# Recognition of an F5/8 type C domain by a minibinder

The target was an F5/8 type C domain-containing protein from Catenuloplanes indicus, possibly represented here by a single domain. Its site combined beta strands with neighbouring loops and presented backbone hydrogen-bonding groups, aromatic rings and charged side chains.

Target sequence: MVDLGETWRISSVTLFWETAYGRAYRVEVSGDGSTWKSIYSTTAGAGGTVKATAPKNTTGRYVRLYGTEVATIWGFSIFEMEIR

The 83-residue minibinder met this site with its N-terminal loop, first strand and first helix.

Starting binder sequence: QLKEADVRVLELIQEAEKNGNRYALSVVLDDDDNLVVVFSFADSGDEELTIIERETFSGLSREEARAIMQKYLDAFRAFVEAQ

Predicted complex (target, then binder):
């Protein structure tokens, strides 16, 4: 979970997966850290670079990657999350 | 009117346990854009990890940093599997 410190407009979240990627996961945003809105979901994740474009006028303070199925024994592992 | 987000987080921690020993690799891009790689270890008798090796890289692009992270991750996983 990434805390942006205050509420921002969020246009996209880009995930840079390393080889221990998630097969099923969601990208979620929150204003309060308790109520989450999904902006991207997949059950067929294949790693690599994934850009999740947020719905128009999306705002949030918190961004999280919520994994539901791993592809490897090493769990969910990303190099980088870019929030724009 | 809200400002647009522009945040990049590059941080990876990989932990593993093999034969009672615990291993950890941490790779973080710090606030000065230095990529800091830390390898830590604890044997079965220790409660806390001890830093064994630390390396710092400066002047990297984000793509270069990710490549180094992957190199260290691959080496870490191979090392743990060989223990």
């Amino acid at each position: 979970m990434v805390d942006l410190g205050e509420t921002w407009r969020i246009s996209s979240v880009t995930l840079f997966w390393e080889t221990a990627y998630g097969r099923a996961y969601r990208v979620e945003v929150s204003g309060d850290g308790s109520t989450w809105k999904s902006i991207y979901s997949t059950t067929a994740g294949a790693g690599g670079t994934v850009k999740a474009t947020a719905p128009k006028n999306t705002t949030g303070r918190y961004v999280r990657l919520y994994g539901t199925e791993v592809a490897t024994i090493w769990g969910f592992s990303i190099f980088e999350m870019e929030i724009r | 009117q809200l400002k647009e987000a522009d945040v990049r987080v590059l941080e990876l921690i990989q932990e593993a346990e093999k034969n009672g020993n615990r291993y950890a690799l941490s790779v973080v891009l710090d606030d000065d854009d230095n990529l800091v790689v830390v390898f830590s270890f604890a044997d079965s008798g220790d409660e806390e990890l001890t830093i064994i090796e630390r390396e710092t890289f400066s002047g990297l692009s984000r793509e270069e940093a990710r490549a180094i992270m992957q190199k260290y991750l691959d080496a870490f996983r191979a090392f743990v599997e060989a223990q």

All structures and effects on binding described here came from computation, and none from experiment. Each mutant was made from, and compared with, the template, meaning the best design up to that point.

## The first strand and its pairing with the target

Introducing the mutation of arginine 8 to alanine was predicted to leave binding to the target intact, and the starting design remained the template. In the binder's first strand, Arg8 had formed a salt bridge with target Glu82 while lying near the like-charged target Arg84. Alanine still touched Glu82, and binder Glu11 gained a backbone hydrogen bond with target Phe79. The losses and gains may have cancelled.

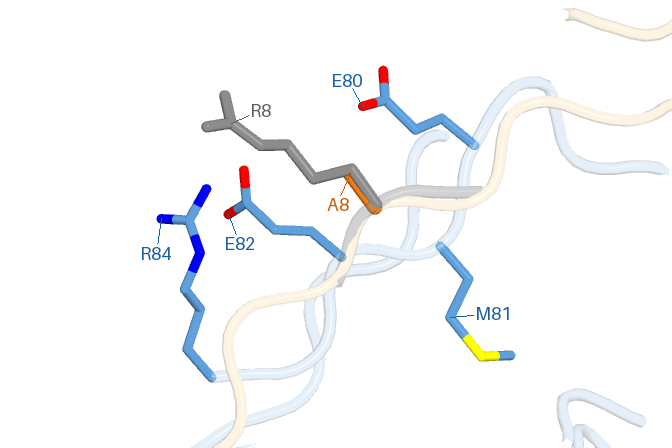
Arginine 8 to alanine, with the old side chain in gray, the new one in orange, and target Glu80, Met81, Glu82 and Arg84 in blue. Only one of the repeated predictions is pictured each time, with dashes for its possible hydrogen bonds; the discussion ignores those that don't recur across predictions.

Versus the template, the valine 7 to glutamine mutant was predicted to be by far the weaker binder. Val7 had rested against target Leu4 and paired its backbone with target Ile83. The mutant could not be placed reliably, perhaps because a long polar side chain suited this hydrophobic contact poorly.

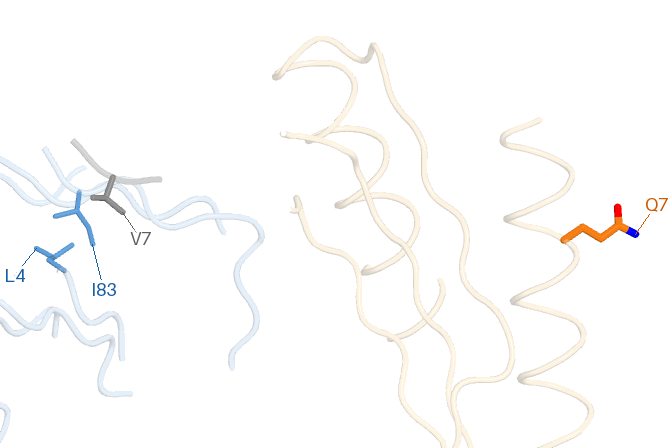
Valine 7 to glutamine, laid onto the template's pose, with target Leu4 and Ile83.

Predicted affinity after changing leucine 10 to phenylalanine was essentially unchanged, and the mutation was not kept. Either side chain lay against target Glu80, so the ring appeared to add little. Elsewhere, binder Lys3 gained a salt bridge with target Glu6.

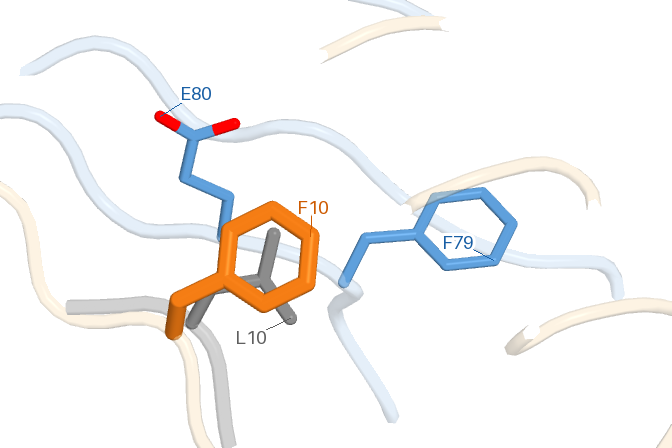
Leucine 10 to phenylalanine, with target Phe79 and Glu80.

## The helix face and the strand beside it

Changing arginine 77 to tryptophan was expected to lower binding. From the helix, Arg77 had formed a salt bridge with target Glu18, hydrogen-bonded to target Thr19 and leaned on target Trp74. No dependable pose emerged for the mutant. An indole cannot supply a positive charge, which plausibly contributed to the decline.

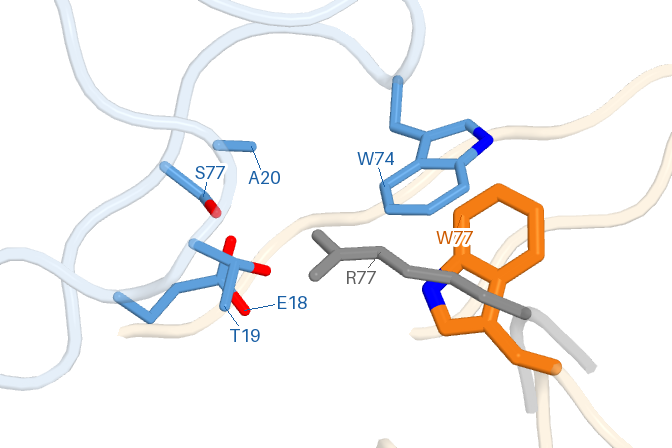
Arginine 77 to tryptophan, with target Glu18, Thr19 and Trp74.

Against the template, the mutant combining valine 9 to glycine with glutamine 70 to arginine was modelled as the weaker binder. In the strand, Val9 had touched target Val2 and paired with the backbone of target Met81. In the helix, Gln70 had bonded to the backbone of target Thr19 and contacted target Phe79. The new binding geometry was uncertain. Glycine may have loosened the strand, or arginine may have fitted badly, but the effects could not be separated.

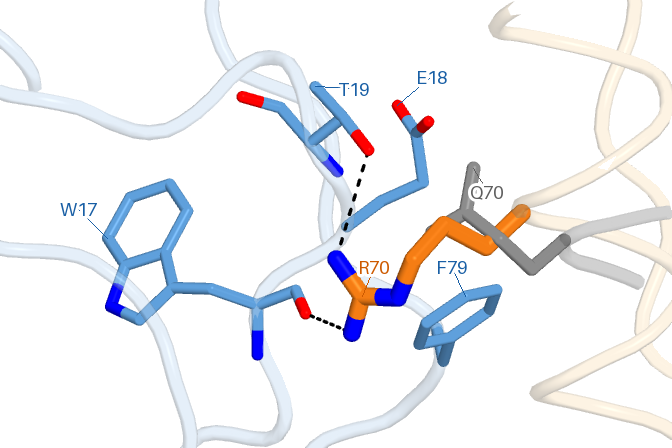
Glutamine 70 to arginine, with target Trp17, Glu18, Thr19 and Phe79.

Computed affinity after changing leucine 10 to phenylalanine and glutamate 81 to tyrosine was about the same, so the template stood. Phe10 preserved the contact with target Glu80. Binder Glu81 had touched target Trp74, whereas tyrosine found no lasting partner, suggesting that this contact near the end of the helix was dispensable.

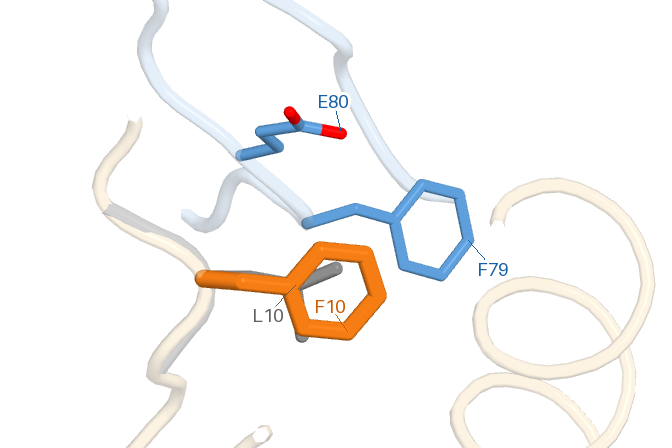
Leucine 10 to phenylalanine in the double mutant, with target Phe79 and Glu80.

Changing valine 9 to glutamine was predicted to leave binding intact, and valine was retained. Gln9 maintained both the contact with target Val2 and the backbone bond with target Met81, while binder Glu11 gained a backbone bond with target Phe79. Strand pairing uses main-chain atoms, which may explain why this position accepted a polar replacement.

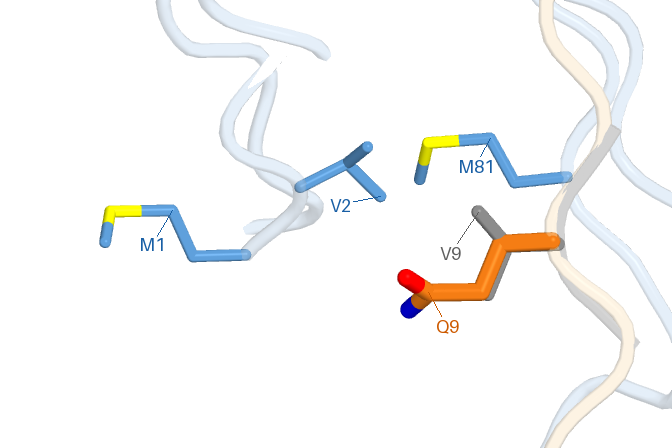
Valine 9 to glutamine, with target Met1, Val2 and Met81.

Versus the template, the leucine 73 to glutamate mutant was the weaker binder in the prediction. Leu73 had projected from the helix onto target Glu18. The mutant had no well-defined position on the target, but repulsion between neighbouring carboxylates was a likely cause.

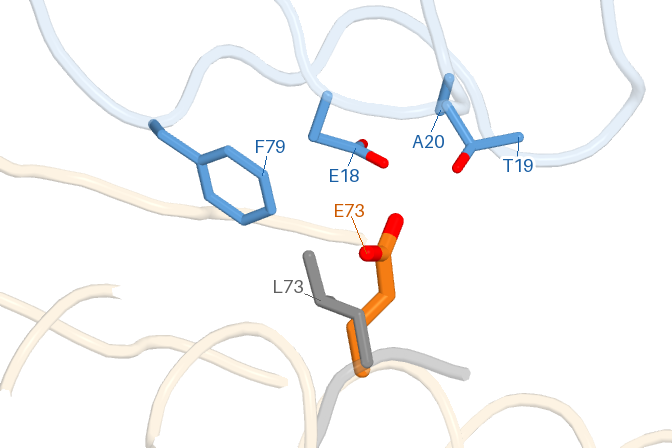
Leucine 73 to glutamate, with target Glu18, Thr19, Ala20 and Phe79.

## The loop leading into the strand

Predicted affinity after changing alanine 5 to proline improved, and this mutant became the template. Ala5 had nestled against target Trp8, Ile83 and Arg84, and proline extended that packing to target Ile10. The backbone hydrogen bond to target Arg9 disappeared, consistent with proline's lack of an amide hydrogen. Binder Glu4 also lost its salt bridge with that arginine, and binder Asp6 its backbone bond with target Ile83. Fuller packing and a stiffer loop apparently outweighed these losses.

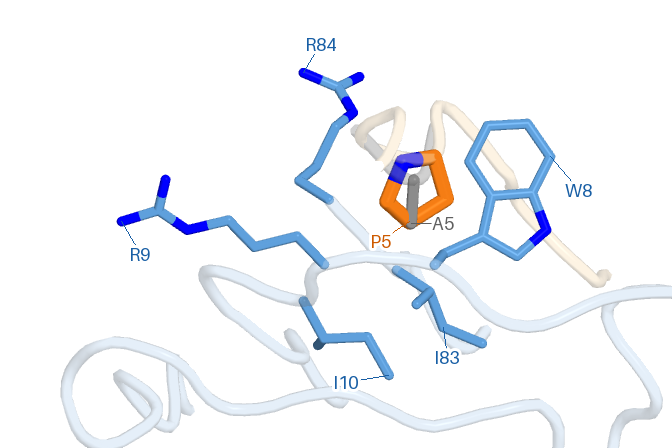
Alanine 5 to proline, with target Trp8, Arg9, Ile10, Ile83 and Arg84.

Introducing aspartate 6 to valine together with valine 27 to isoleucine was predicted to lower binding sharply. Asp6 had formed a salt bridge with target Arg84, while Val27, in the binder's second strand, had made no persistent target contact. The mutant yielded no trustworthy pose. Loss of the charge pair was a plausible cause, although an effect of Ile27 on the binder's fold could not be excluded.

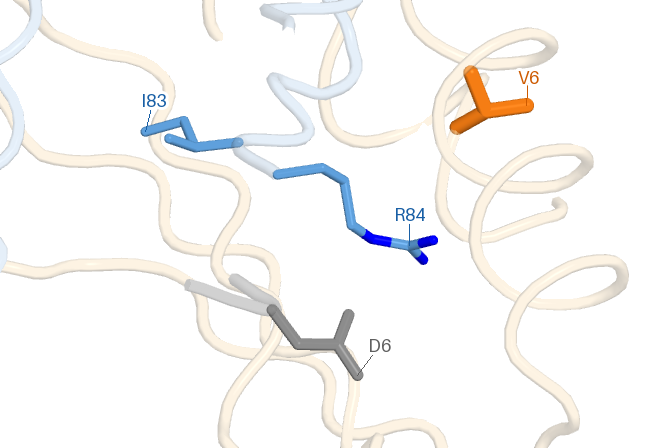
Aspartate 6 to valine, laid onto the template's pose, with target Ile83 and Arg84.

## Around the target's Glu18 and Glu80

Versus the template, the mutant with leucine 10 to phenylalanine and leucine 73 to valine was predicted to be much the stronger binder, and both mutations were carried forward. Phe10 still met target Glu80, and Val73 still met target Glu18. Binder Gln70 now touched and hydrogen-bonded to Glu18, and binder Gln14 exchanged packing against target Trp74 for a hydrogen bond to target Ser77. The smaller valine may have let its neighbours settle closer. Phe10 had been neutral earlier, but Val73 was never tested alone, so the gain belonged to the pair.

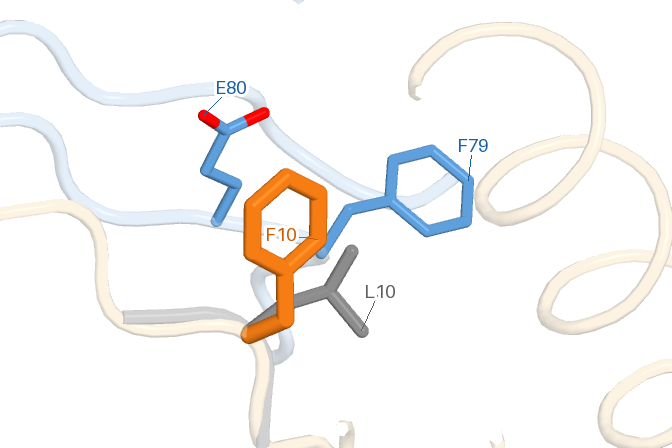
Leucine 10 to phenylalanine, one of the paired mutations, with target Phe79 and Glu80.

Modelled affinity after changing glutamate 11 to aspartate and arginine 77 to phenylalanine was greatly reduced. Either acid at strand position 11 only grazed target Ile78 and Phe79. Phe77 lay against target Thr19 and Trp74 but lacked arginine's salt bridge and hydrogen bond. Binder Gln14 and Gln70 lost their recently acquired bonds, and new contacts from binder Ile13 to target Ser77 and binder Ala16 to target Trp74 evidently did not compensate.

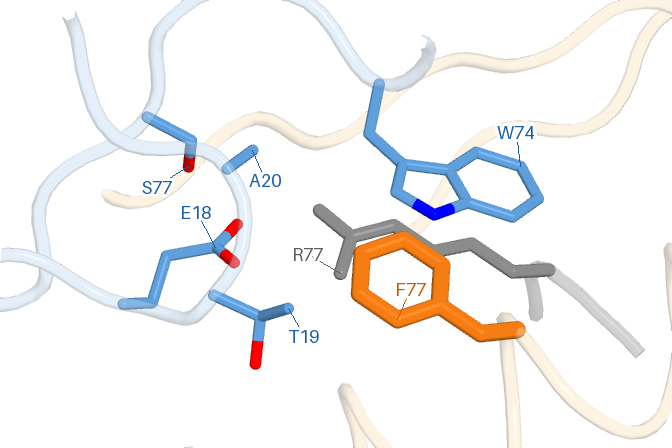
Arginine 77 to phenylalanine, with target Glu18, Thr19, Trp74 and Ser77.

Changing arginine 77 to glutamine was expected to lower binding severely. Glutamine stayed against target Trp74 but gave up the salt bridge to target Glu18 and the hydrogen bond to target Thr19. Neighbouring contacts shifted, with binder Gln14 now bonding to Glu18. Since aromatic and neutral polar replacements had all fared poorly, arginine's charge and reach seemed to be what mattered.

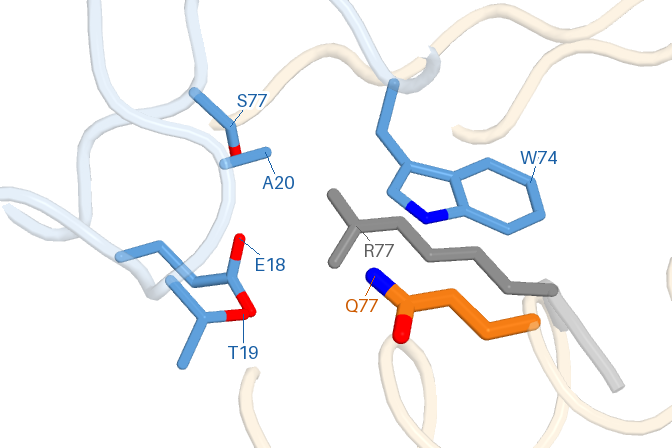
Arginine 77 to glutamine, with target Glu18, Thr19, Trp74 and Ser77.

## Charged and polar contacts across the site

Compared with the template, the mutant carrying glutamate 4 to arginine and aspartate 6 to threonine was computed to bind more weakly. Arg4 lost the contact that glutamate had made with target Arg9, possibly through charge repulsion. Thr6 touched target Glu82 and Arg84 without forming a salt bridge. Binder Leu2 also let go of target Thr59, and binder Lys3 of target Trp8 and Arg9, suggesting that one or both mutations loosened the loop.

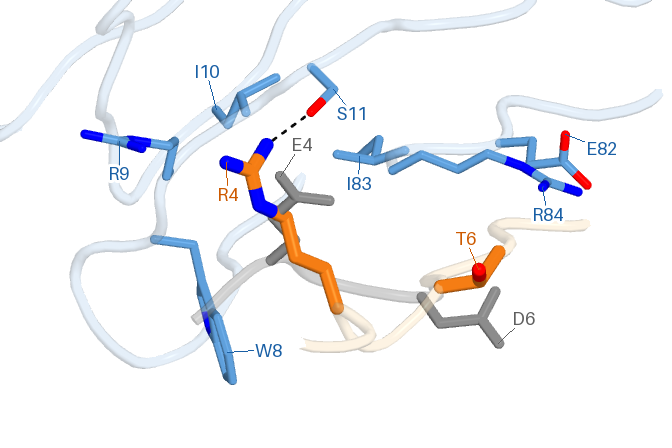
Glutamate 4 to arginine and aspartate 6 to threonine, with target Trp8, Arg9, Glu82 and Arg84.

Predicted affinity after changing glutamate 11 to aspartate alone was essentially unchanged, and glutamate was kept. The shorter acid still brushed target Phe79, though no longer target Ile78, and binder Arg8 stopped packing against target Glu82. This tolerance pointed to Phe77 as the main liability in the earlier double mutant.

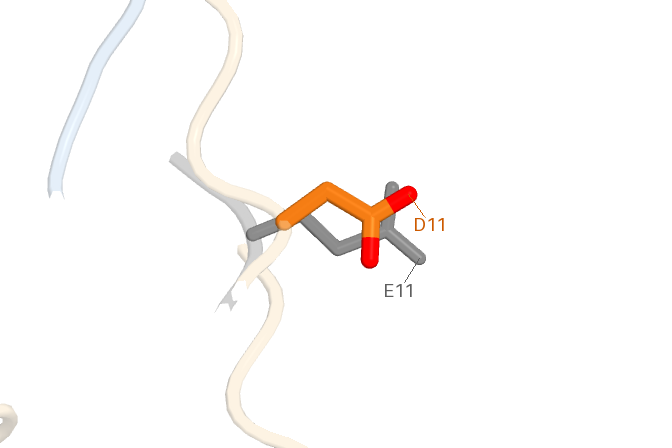
Glutamate 11 to aspartate, with no target residue near enough to be drawn.

Changing valine 73 to asparagine was predicted to lower binding steeply. Asparagine remained against target Glu18 and even added a hydrogen bond to it, while binder Gln14 lost its bond to target Ser77. These contacts hardly explained so large a drop. Stripping water from the amide may have cost more than the new bond returned, in keeping with the poor showing of glutamate here.

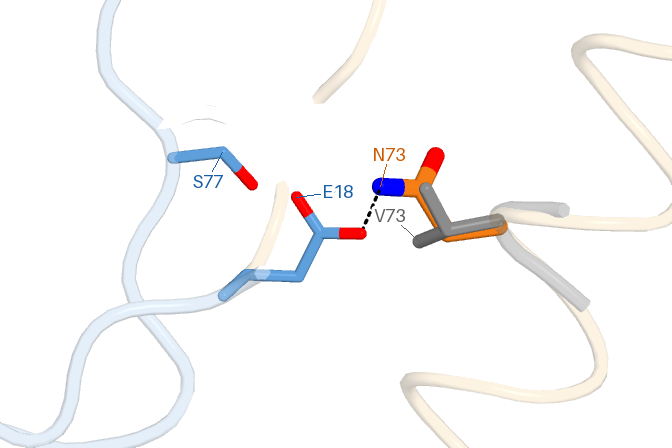
Valine 73 to asparagine, with target Glu18 and Ser77.

Versus the template, the arginine 66 to histidine mutant was modelled as a far stronger binder, and it became the new template. In the helix, Arg66 had rested on target Phe16 and Phe79 and formed a salt bridge with target Glu80. Histidine kept both aromatic contacts and met Glu80 through packing and a hydrogen bond. Binder Arg62 gained contact with target Phe16, although binder Arg8 lost its packing against target Glu82 and binder Gln14 its bond to target Ser77. A compact ring may have fitted this aromatic patch better than a long, flexible cation.

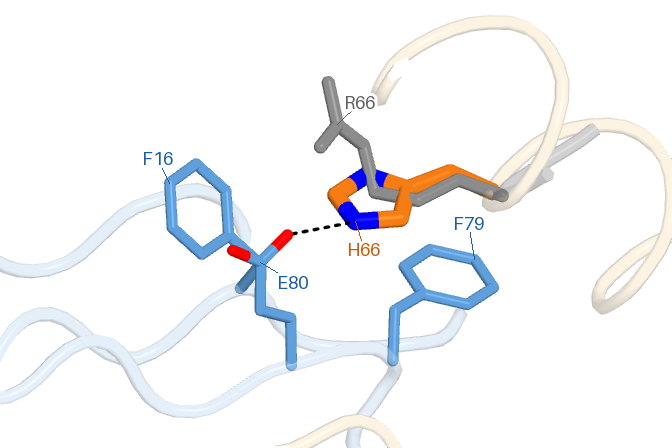
Arginine 66 to histidine, with target Phe16, Phe79 and Glu80.

## The margins of the interface

Computed affinity after changing leucine 2 to phenylalanine was about the same, and leucine stayed. Leu2 had touched target Thr59, and the ring additionally reached target Thr7, Trp8 and Arg9. The wider contact brought no clear benefit, perhaps because the chain end was mobile.

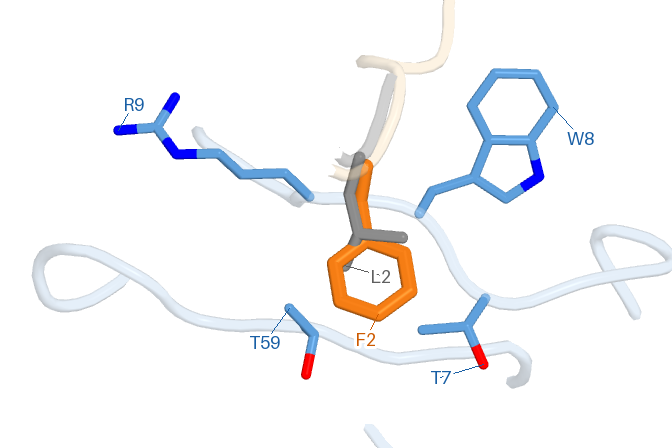
Leucine 2 to phenylalanine, with target Thr7, Trp8, Arg9 and Thr59.

Introducing aspartate 6 to glutamate with glutamine 14 to valine was expected to lower binding. Despite keeping its charge, binder Glu6 lost the salt bridge and only skimmed target Ile83 and Arg84. In the strand, Val14 could not replace glutamine's hydrogen bond to the backbone of target Trp74. Either loss could have been responsible.

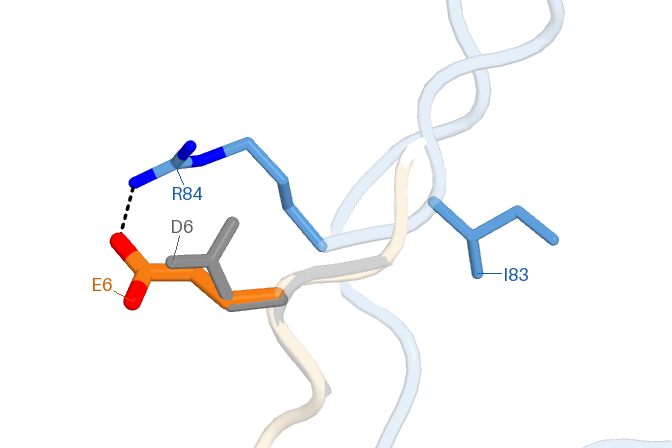
Aspartate 6 to glutamate, with target Ile83 and Arg84.

## The interface as a whole

The best design carried alanine 5 to proline, leucine 10 to phenylalanine, arginine 66 to histidine and leucine 73 to valine. It was predicted to bind far better than the starting design, and its interface was modelled with confidence.

Final binder sequence: QLKEPDVRVFELIQEAEKNGNRYALSVVLDDDDNLVVVFSFADSGDEELTIIERETFSGLSREEAHAIMQKYVDAFRAFVEAQ

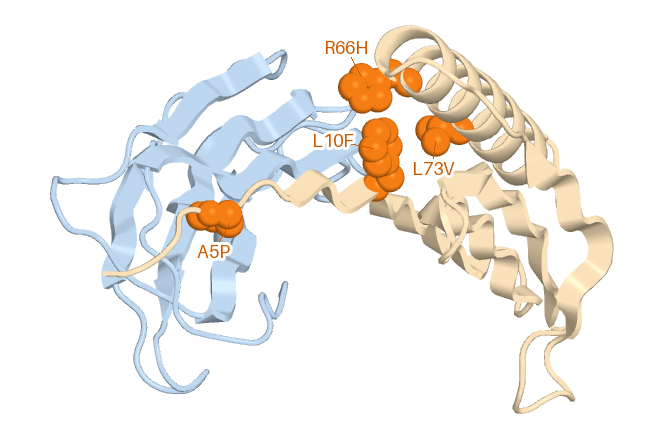
The final complex, with the target in pale blue, the binder in pale orange and the side chains that differ from the start as orange spheres.

The predictions favored a binder strand paired through positions 7 and 9 with target Ile83 and Met81, with nonpolar valine at 7, and a preceding loop with proline at 5. On the binder's helix they favored histidine at 66 against target Phe16 and Phe79, a small nonpolar residue at 73 beside target Glu18, and arginine at 77 to pair with that acid. Binder Asp6, Gln14 and Gln70 made polar contacts that seemed worth preserving, though each was changed only in double mutants.

Binder positions 2, 8, 9, 10, 11 and 81 each tolerated a substitution. The predictions disfavored glutamine at 7, polar or acidic residues at 73 and uncharged ones at 77, and they did not reliably reward a larger side chain or an extra hydrogen bond.